The target is a DUF3251 domain-containing protein from Spirochaetaceae.

Target sequence: MPVRRRLTALTLLLLLGLAGPLFSQEEAVEGLTDSIDAFLEGALRININARIVDPGLNETVWTMDLTRVTIGGRSVRVRLDGANIVVVADFTPYWENEEDLLLVAQGQTWITDDRERGKTTYRTSFTTLPIRLGEPIIFLPLGSDSDLDTGHIGQLNIELEIYVERYQS

Starting minibinder sequence: RTRARSSSRGGGEYANWRASISSSNSLRSLRGASPPLQRAYRLFEAAFAEAAASSDSDELSDEELDELDDLTLEAVLEAAREIRAAR

Here is the predicted structure of the unmutated complex.
């Protein structure tokens, strides 16, 4: 366990505890209580199952489960690294009401061609999805097979299945 | 017709795939947020700034900053749970 991580946690506890800058005012104490409650009730857990699907085999050939806690308006970034491809996907949840979210998904993909030295193809994707807590959705950073007109890498599909839930359920 | 999961996990052409997840330290929208939530976000930002300033290096990589942001959020959430439980 890194010493820096433990030191950061202790510093944050002091910031939020009675030694923090807010203890000197009565209204500041009430505001801190409301802020703590709002923060905990608004916190979200984003769960992502990343999959590489071989369309010729119609089978998942690689998978990983990823999870991260966030709050409304704060992006979560997934990075996938393959031999000739890097995918970066950013997911930002926004509250629409108590059970509905707007999920903004942005993808960036760099594809290098093994047969052609130094050639890199760059692609972006963007979608906005109304979702509900607990509702899985799938983001395709490379699009469908028909959208993979990159020549040498078009044999693979990448799927990011996302499920968002409250941090405190 | 089916590639076995063991071949994708046991080596070969799929052994090089790696994935990571982090928080993006991008601009956060605070418009319309209640005063308690706005204060909570400012406390989080102050905690992250404190942690970043306590680093011995001004050359934190993007990956290191993302990791610190994740640790900061986890620490703030843990502290918040402890404070609420103590009330």
């Amino acid at each position: 366990m890194p010493v820096r991580r433990r030191l950061t946690a202790l510093t944050l506890l002091l910031l939020l505890g009675l030694a923090g800058p807010l203890f000197s005012q009565e209204e500041a104490v009430e505001g801190l209580t409301d802020s703590i409650d709002a923060f905990l009730e608004g916190a979200l857990r984003i769960n992502i199952n990343a999959r590489i699907v071989d369309p010729g085999l119609n089978e998942t050939v690689w998978t990983m489960d990823l999870t991260r806690v966030t709050i409304g308006g704060r992006s979560v970034r997934v990075r996938l690294d393959g031999a000739n491809i890097v995918v970066v996907a950013d997911f930002t949840p926004y509250w629409e009401n108590e059970e509905d979210l707007l999920l903004v998904a942005q993808g960036q993909t760099w594809i290098t061609d093994d047969r052609e030295r130094g050639k890199t193809t760059y692609r972006t994707s963007f979608t906005t999805l109304p979702i509900r807590l607990g509702e899985p959705i799938i983001f395709l950073p490379l699009g469908s097979d028909s959208d993979l007109d990159t020549g040498h890498i078009g044999q693979l599909n990448i799927e990011l299945e996302i499920y968002v839930e409250r941090y405190q359920s | 017709r089916t590639r076995a999961r063991s071949s994708s996990r046991g080596g070969g052409e799929y052994a090089n795939w790696r994935a990571s997840i982090s928080s993006s330290n991008s601009l956060r929208s605070l418009r319309g947020a209640s005063p308690p939530l706005q204060r909570a976000y400012r406390l989080f930002e102050a905690a992250f700034a404190e942690a970043a300033a306590s680093s011995d290096s001004d050359e934190l990589s993007d990956e290191e900053l993302d990791e610190l942001d994740d640790l900061t959020l986890e620490a703030v959430l843990e502290a918040a749970r402890e404070i609420r439980a103590a009330r």

All structures and binding effects described here are computed predictions, not experimental measurements.

The first trial, A19F/L73A, comes out behind the starting design, which remains the reference (the best design so far). Binder A19 lies against target W62, M64 and L66, and binder L73 against target F39, V69, T70 and R74. The variant cannot be placed reliably on the target. Crowding at 19 or lost hydrophobic contact at 73 could be responsible.

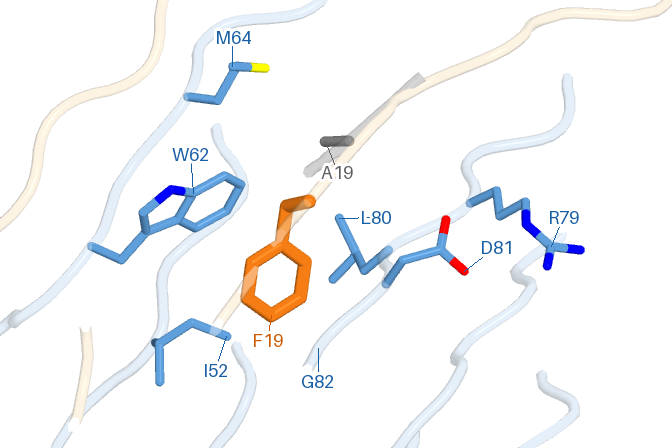
A19F laid onto the earlier pose, with the old side chain gray, the new one orange and target residues, including W62, M64 and L80, blue. Only one of the repeated predictions is pictured each time, with dashes for its possible hydrogen bonds; some don't hold up in repeat predictions, and the text doesn't count them.

A19L/S23R finishes level with the reference in the prediction and is not kept. Leucine at 19 gives up target W62 but reaches A50, V78 and L80, so this hydrophobic site accepts more than a methyl group. R23 loses the serine's hydrogen bond to target R74 and only grazes R77. Gains and losses may cancel.

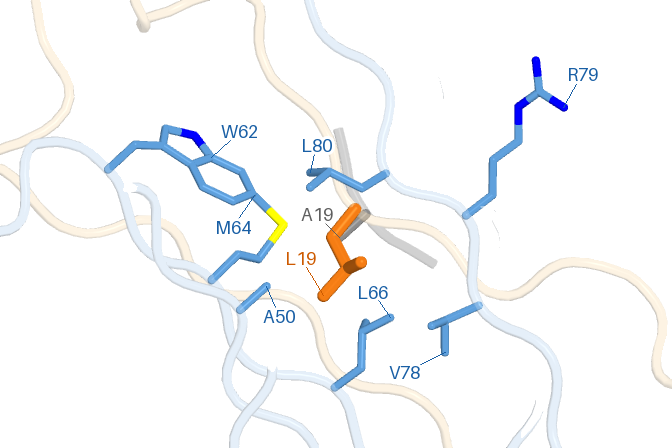
A19L with target A50, W62, M64, L66, V78 and L80.

With I21V/D70P, the design falls behind and its placement becomes uncertain. In the reference, binder I21 nestles among target L66, T67, R68, V76 and V78, while binder D70 forms salt bridges with target R68 and R74. Valine offers less surface, and proline removes the charge and can distort a helix, so either swap could contribute.

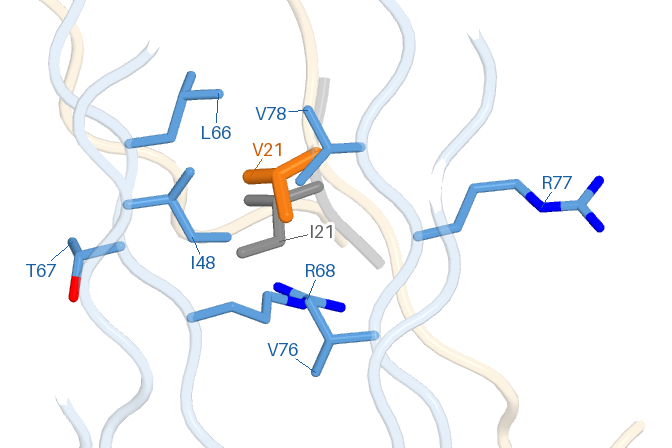
I21V with target L66, T67, R68, V76 and V78.

A40S/L60F makes no clear difference to the prediction and is set aside. S40 still touches target F39 but loses the alanine's contact with S35. Neither side chain at binder position 60 engages the target consistently. A small polar residue appears tolerable at 40.

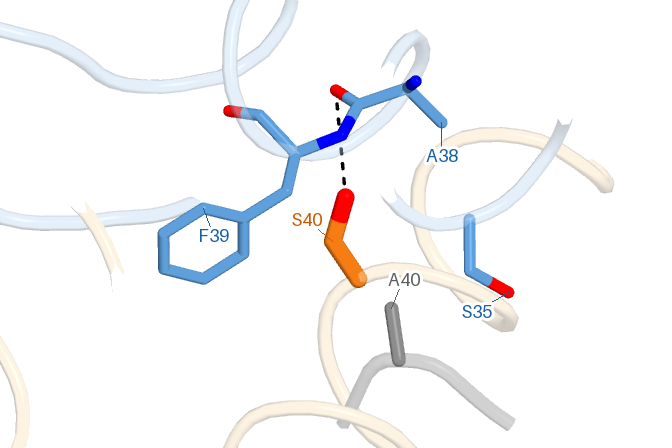
A40S with target S35, A38 and F39.

The prediction for R9H/A79I is also about even, and the reference stands. Neither original residue has a lasting target contact. H9 gains a backbone hydrogen bond to target V61, and I79 meets target L12, but binder S26 and Y41 lose hydrogen bonds elsewhere. New contacts need not add up to a better design.

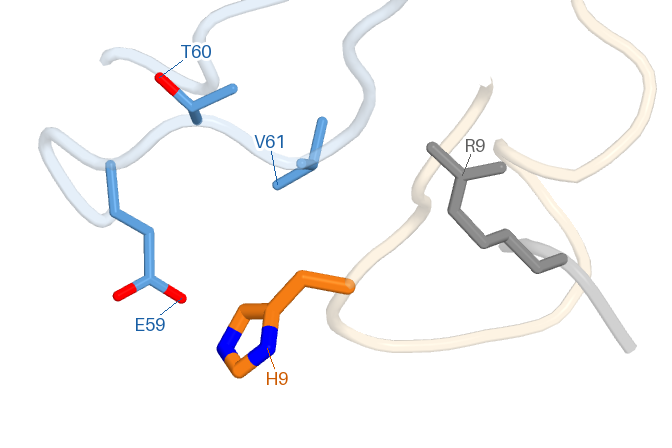
R9H near target E59, T60 and V61, with the old binder laid onto the new pose.

I21L/S22N draws level and is not carried forward. L21 leaves the isoleucine's site around target L66 and V78 and merely brushes R74 and S75. N22 rests on target S75 and loses the serine's backbone pairing with R77. The contacts do not explain why these losses cost so little.

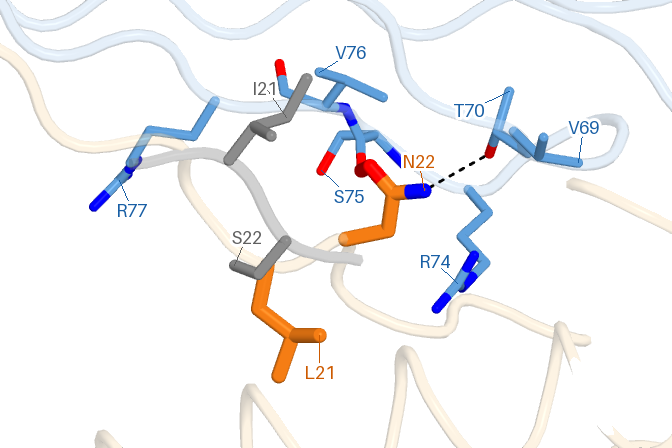
I21L/S22N near target R74, S75, V76 and R77, with the old binder laid onto the new pose.

Y41N/A75F/R84N comes out behind, with no dependable binding arrangement. Binder Y41 ordinarily contacts target F39 and I71 and hydrogen-bonds to the backbone of G72. Binder R84 pairs with target D37 and touches L40 and Q168, while binder A75 has no regular partner. The asparagines remove reach, a ring and a charge, but their effects cannot be separated from the added bulk at 75.

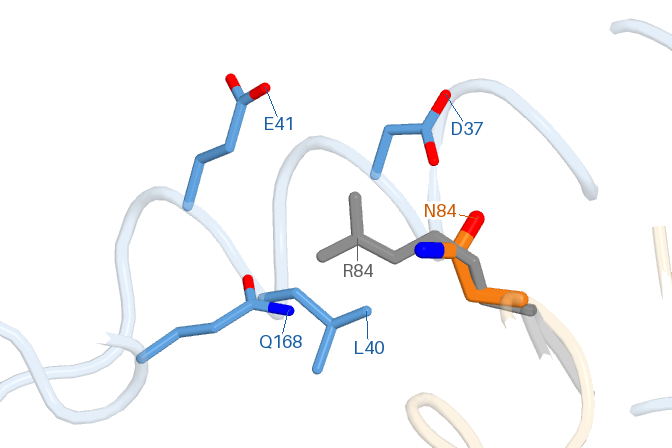
R84N with target D37, L40, E41 and Q168.

Y41V/A75I likewise trails the reference and cannot be positioned with confidence. Valine lacks the ring and hydroxyl that binder Y41 presents near target I71 and G72. Isoleucine at 75 adds branching that helices accommodate less readily than alanine. This trial and the previous one both alter 41 and 75, leaving the cause open.

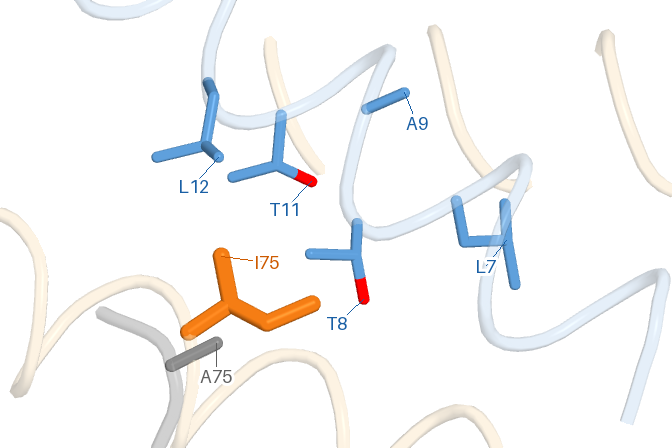
A75I with target L7, T8, T11 and L12.

Y41F/L77Y/A79Y ends up behind in the prediction, again without a settled placement. Phenylalanine keeps the ring at 41 but lacks the hydroxyl. Binder L77 fits against target F39, V69 and Y167, where tyrosine may be too large. The other tyrosine adds bulk at 79, which has no persistent contact in the reference.

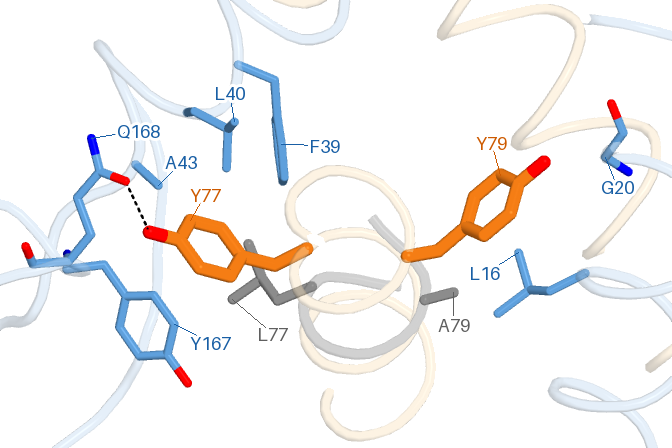
L77Y/A79Y with target L16, F39, L40, A43 and Y167.

R1M/E74V comes out ahead and becomes the reference. Neither original residue holds a target contact, whereas M1 and V74 both lightly touch target R4, V69 and Y167, and M1 also skims T67 and R68. Elsewhere, binder R9 pairs with the backbone of target V61, and binder S23 bonds to target R68. Nonpolar side chains may suit the patch around V69, although such faint contacts give only a partial explanation.

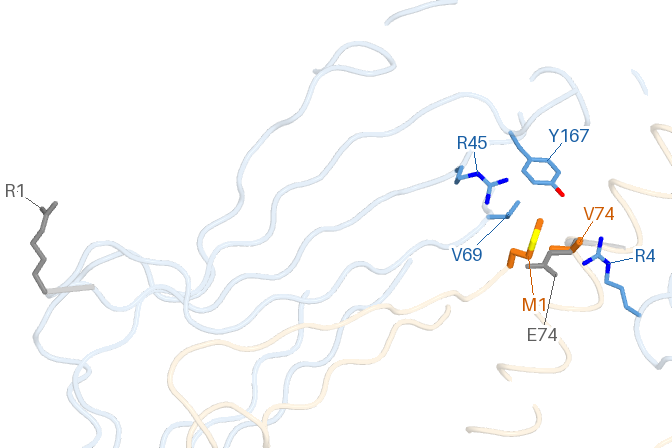
R1M/E74V near target R4, V69 and Y167, with the old binder laid onto the new pose.

A40V/R87K lands behind this new reference. V40 keeps the alanine's contacts with target S35 and F39, but nearby binder P36 and L37 lose theirs with target D34 and A38. K87 retains a positive charge yet loses the arginine's salt bridge to target D37 and its contact with T33. Arginine's longer reach may matter, as may crowding at 40.

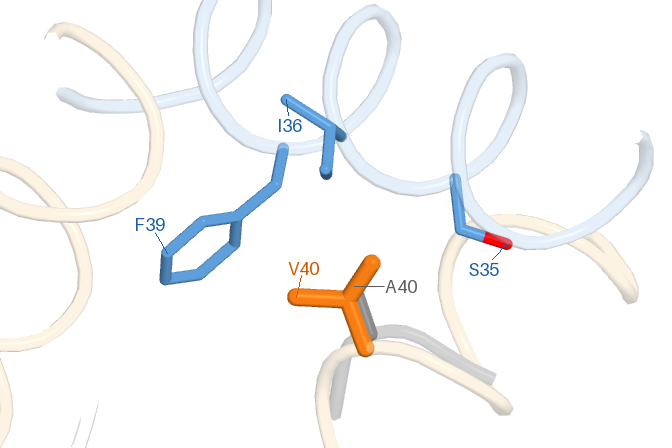
A40V with target S35, I36 and F39.

The prediction puts S20R/A47V ahead, and both swaps are kept. R20 preserves the backbone hydrogen bond to target R79 and now lies against that residue, despite their like charges. V47 shows no consistent contact here, where alanine grazed target T11 and L14. Binder D69 also gains a salt bridge to target R68. The added surface along the strand may outweigh the repulsion, but neither swap is tested alone.

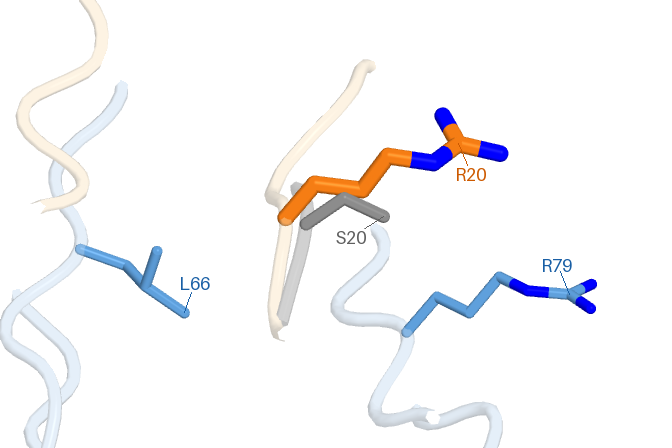
S20R with target L66 and R79.

L77W/R84M falls far behind, and no reliable complex emerges. In the reference, binder L77 sits among target F39, A43 and Y167, and binder R84 leans on target L40. As with tyrosine earlier, a large ring may not fit at 77. However, both trials that replace R84 also lose ground, so its removal could contribute.

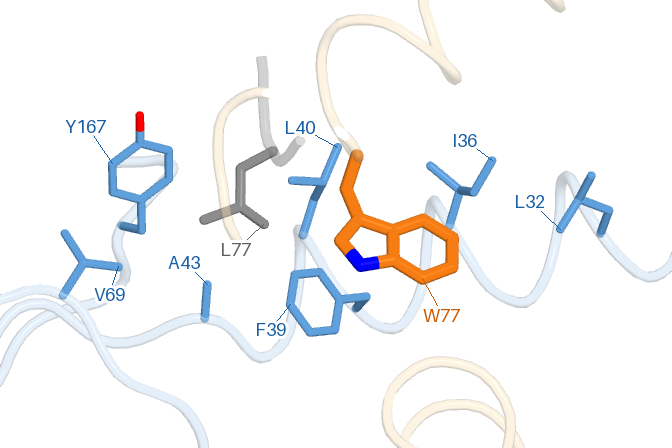
L77W with target I36, F39, L40, A43, V69 and Y167.

R9Q/S24P/S29G moves ahead in the prediction and takes over as the reference. P24 trades the serine's backbone hydrogen bond to target S75 for side-chain contact along S75, V76 and R77. Q9 and G29 let go of the target, losing hydrogen bonds to the backbones of V61 and G73, respectively. Proline may steady the loop leaving the binder's strand, though the gain belongs to the three swaps together.

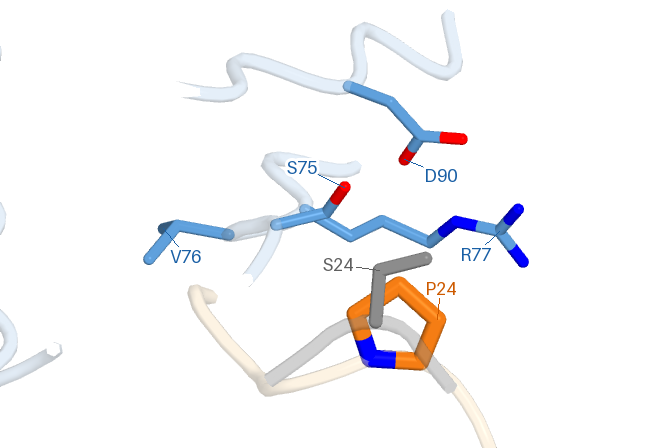
S24P with target S75, V76, R77 and D90.

For Y14I/R18W, the design comes out far behind, and the binder shifts on the target. I14 leaves the tyrosine's partner, target V61, and just reaches T124. W18 lies against target D90 and loses the arginine's backbone pairing with D81. Binder W17 also loses target I52, W62 and D81, suggesting that the swaps dislodge a neighboring anchor.

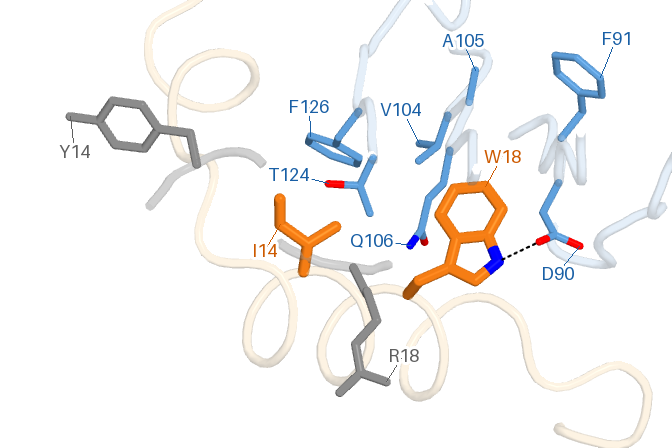
Y14I/R18W near target D90, T124 and F126, with the old binder laid onto the new pose.

D66S/A79S is also far behind in the prediction. S66 still hydrogen-bonds to target R68, but the aspartate's salt bridge is gone, as is the one from binder D69 to the same arginine. S79 keeps the alanine's contacts with target T11 and L12 and adds a hydrogen bond to the backbone of T8. Weaker charge pairing and a polar group beside L12 are plausible costs, although the local changes look modest for so large a drop.

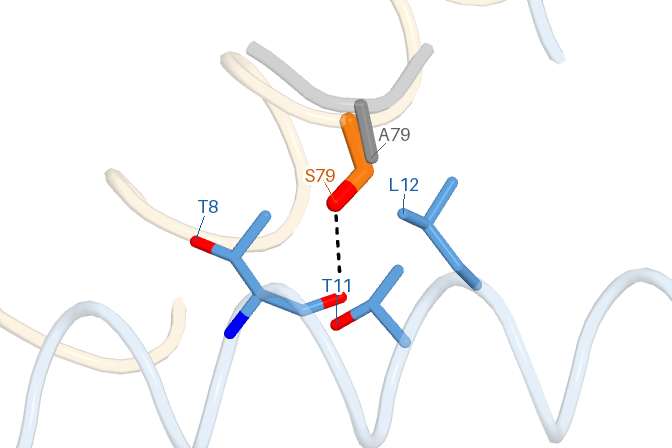
A79S with target T8, T11 and L12.

P24F/A80F leaves the design far behind, with its position on the target unresolved. Binder P24 fits along target S75, V76 and R77, and binder A80 sits close to target I36 and L40. Phenylalanine removes the loop's constraint at 24 and may overfill the space between helices at 80.

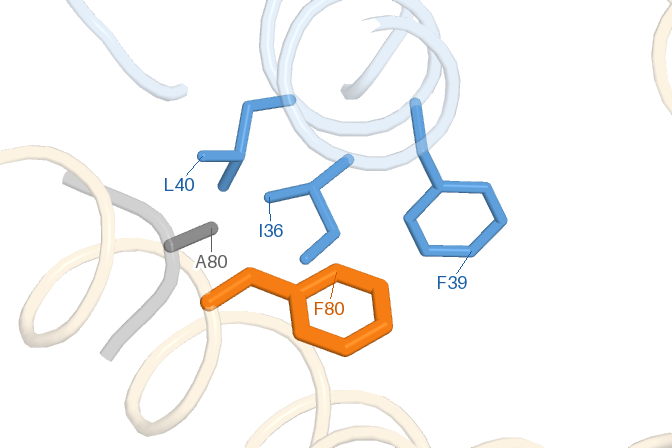
A80F with target I36, F39 and L40.

The best design carries R1M/R9Q/S20R/S24P/S29G/A47V/E74V and comes out far ahead of the start, with a confidently predicted interface. In this complex, binder V47 does contact target L10, T11 and L14, and binder V74 meets target R4 and V69.

Final sequence: MTRARSSSQGGGEYANWRARISSPNSLRGLRGASPPLQRAYRLFEAVFAEAAASSDSDELSDEELDELDDLTLVAVLEAAREIRAAR

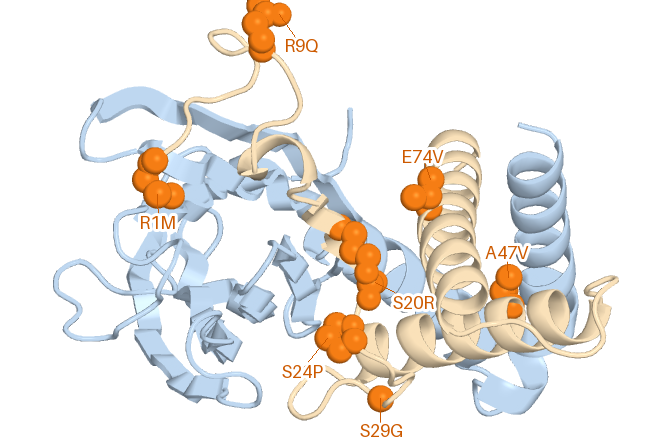
The whole final complex, with the target pale blue, the binder pale orange and side chains that differ from the start shown as orange spheres.

The predictions favor a binder that engages both the target's strands and its helices, though individual preferences are inferred from combined swaps. Binder positions 18, 20 and 22 pair through their backbones with target D81, R79 and R77. Hydrophobic W17, A19 and I21 cover the adjoining surface, including target W62, L66 and V78. Leucine appears tolerable at 19 and 21, arginine suits 20, and proline suits 24.

On the helical side, the favored design places aliphatic L37, L73, V76 and L77 around target F39, valines at 47 and 74, and Y41 against target I71. Small residues at 40, 75 and 80 allow a close approach, and 79 seems to prefer alanine or isoleucine. Acidic binder residues 66, 69 and 70 complement target R68, with D69 also reaching target R74, while binder R87 pairs with target D37. The predictions argue against large rings at 77 and 80, replacing Y41 or R84, removing the charges that face target R68, and changes that pull binder W17 from its site.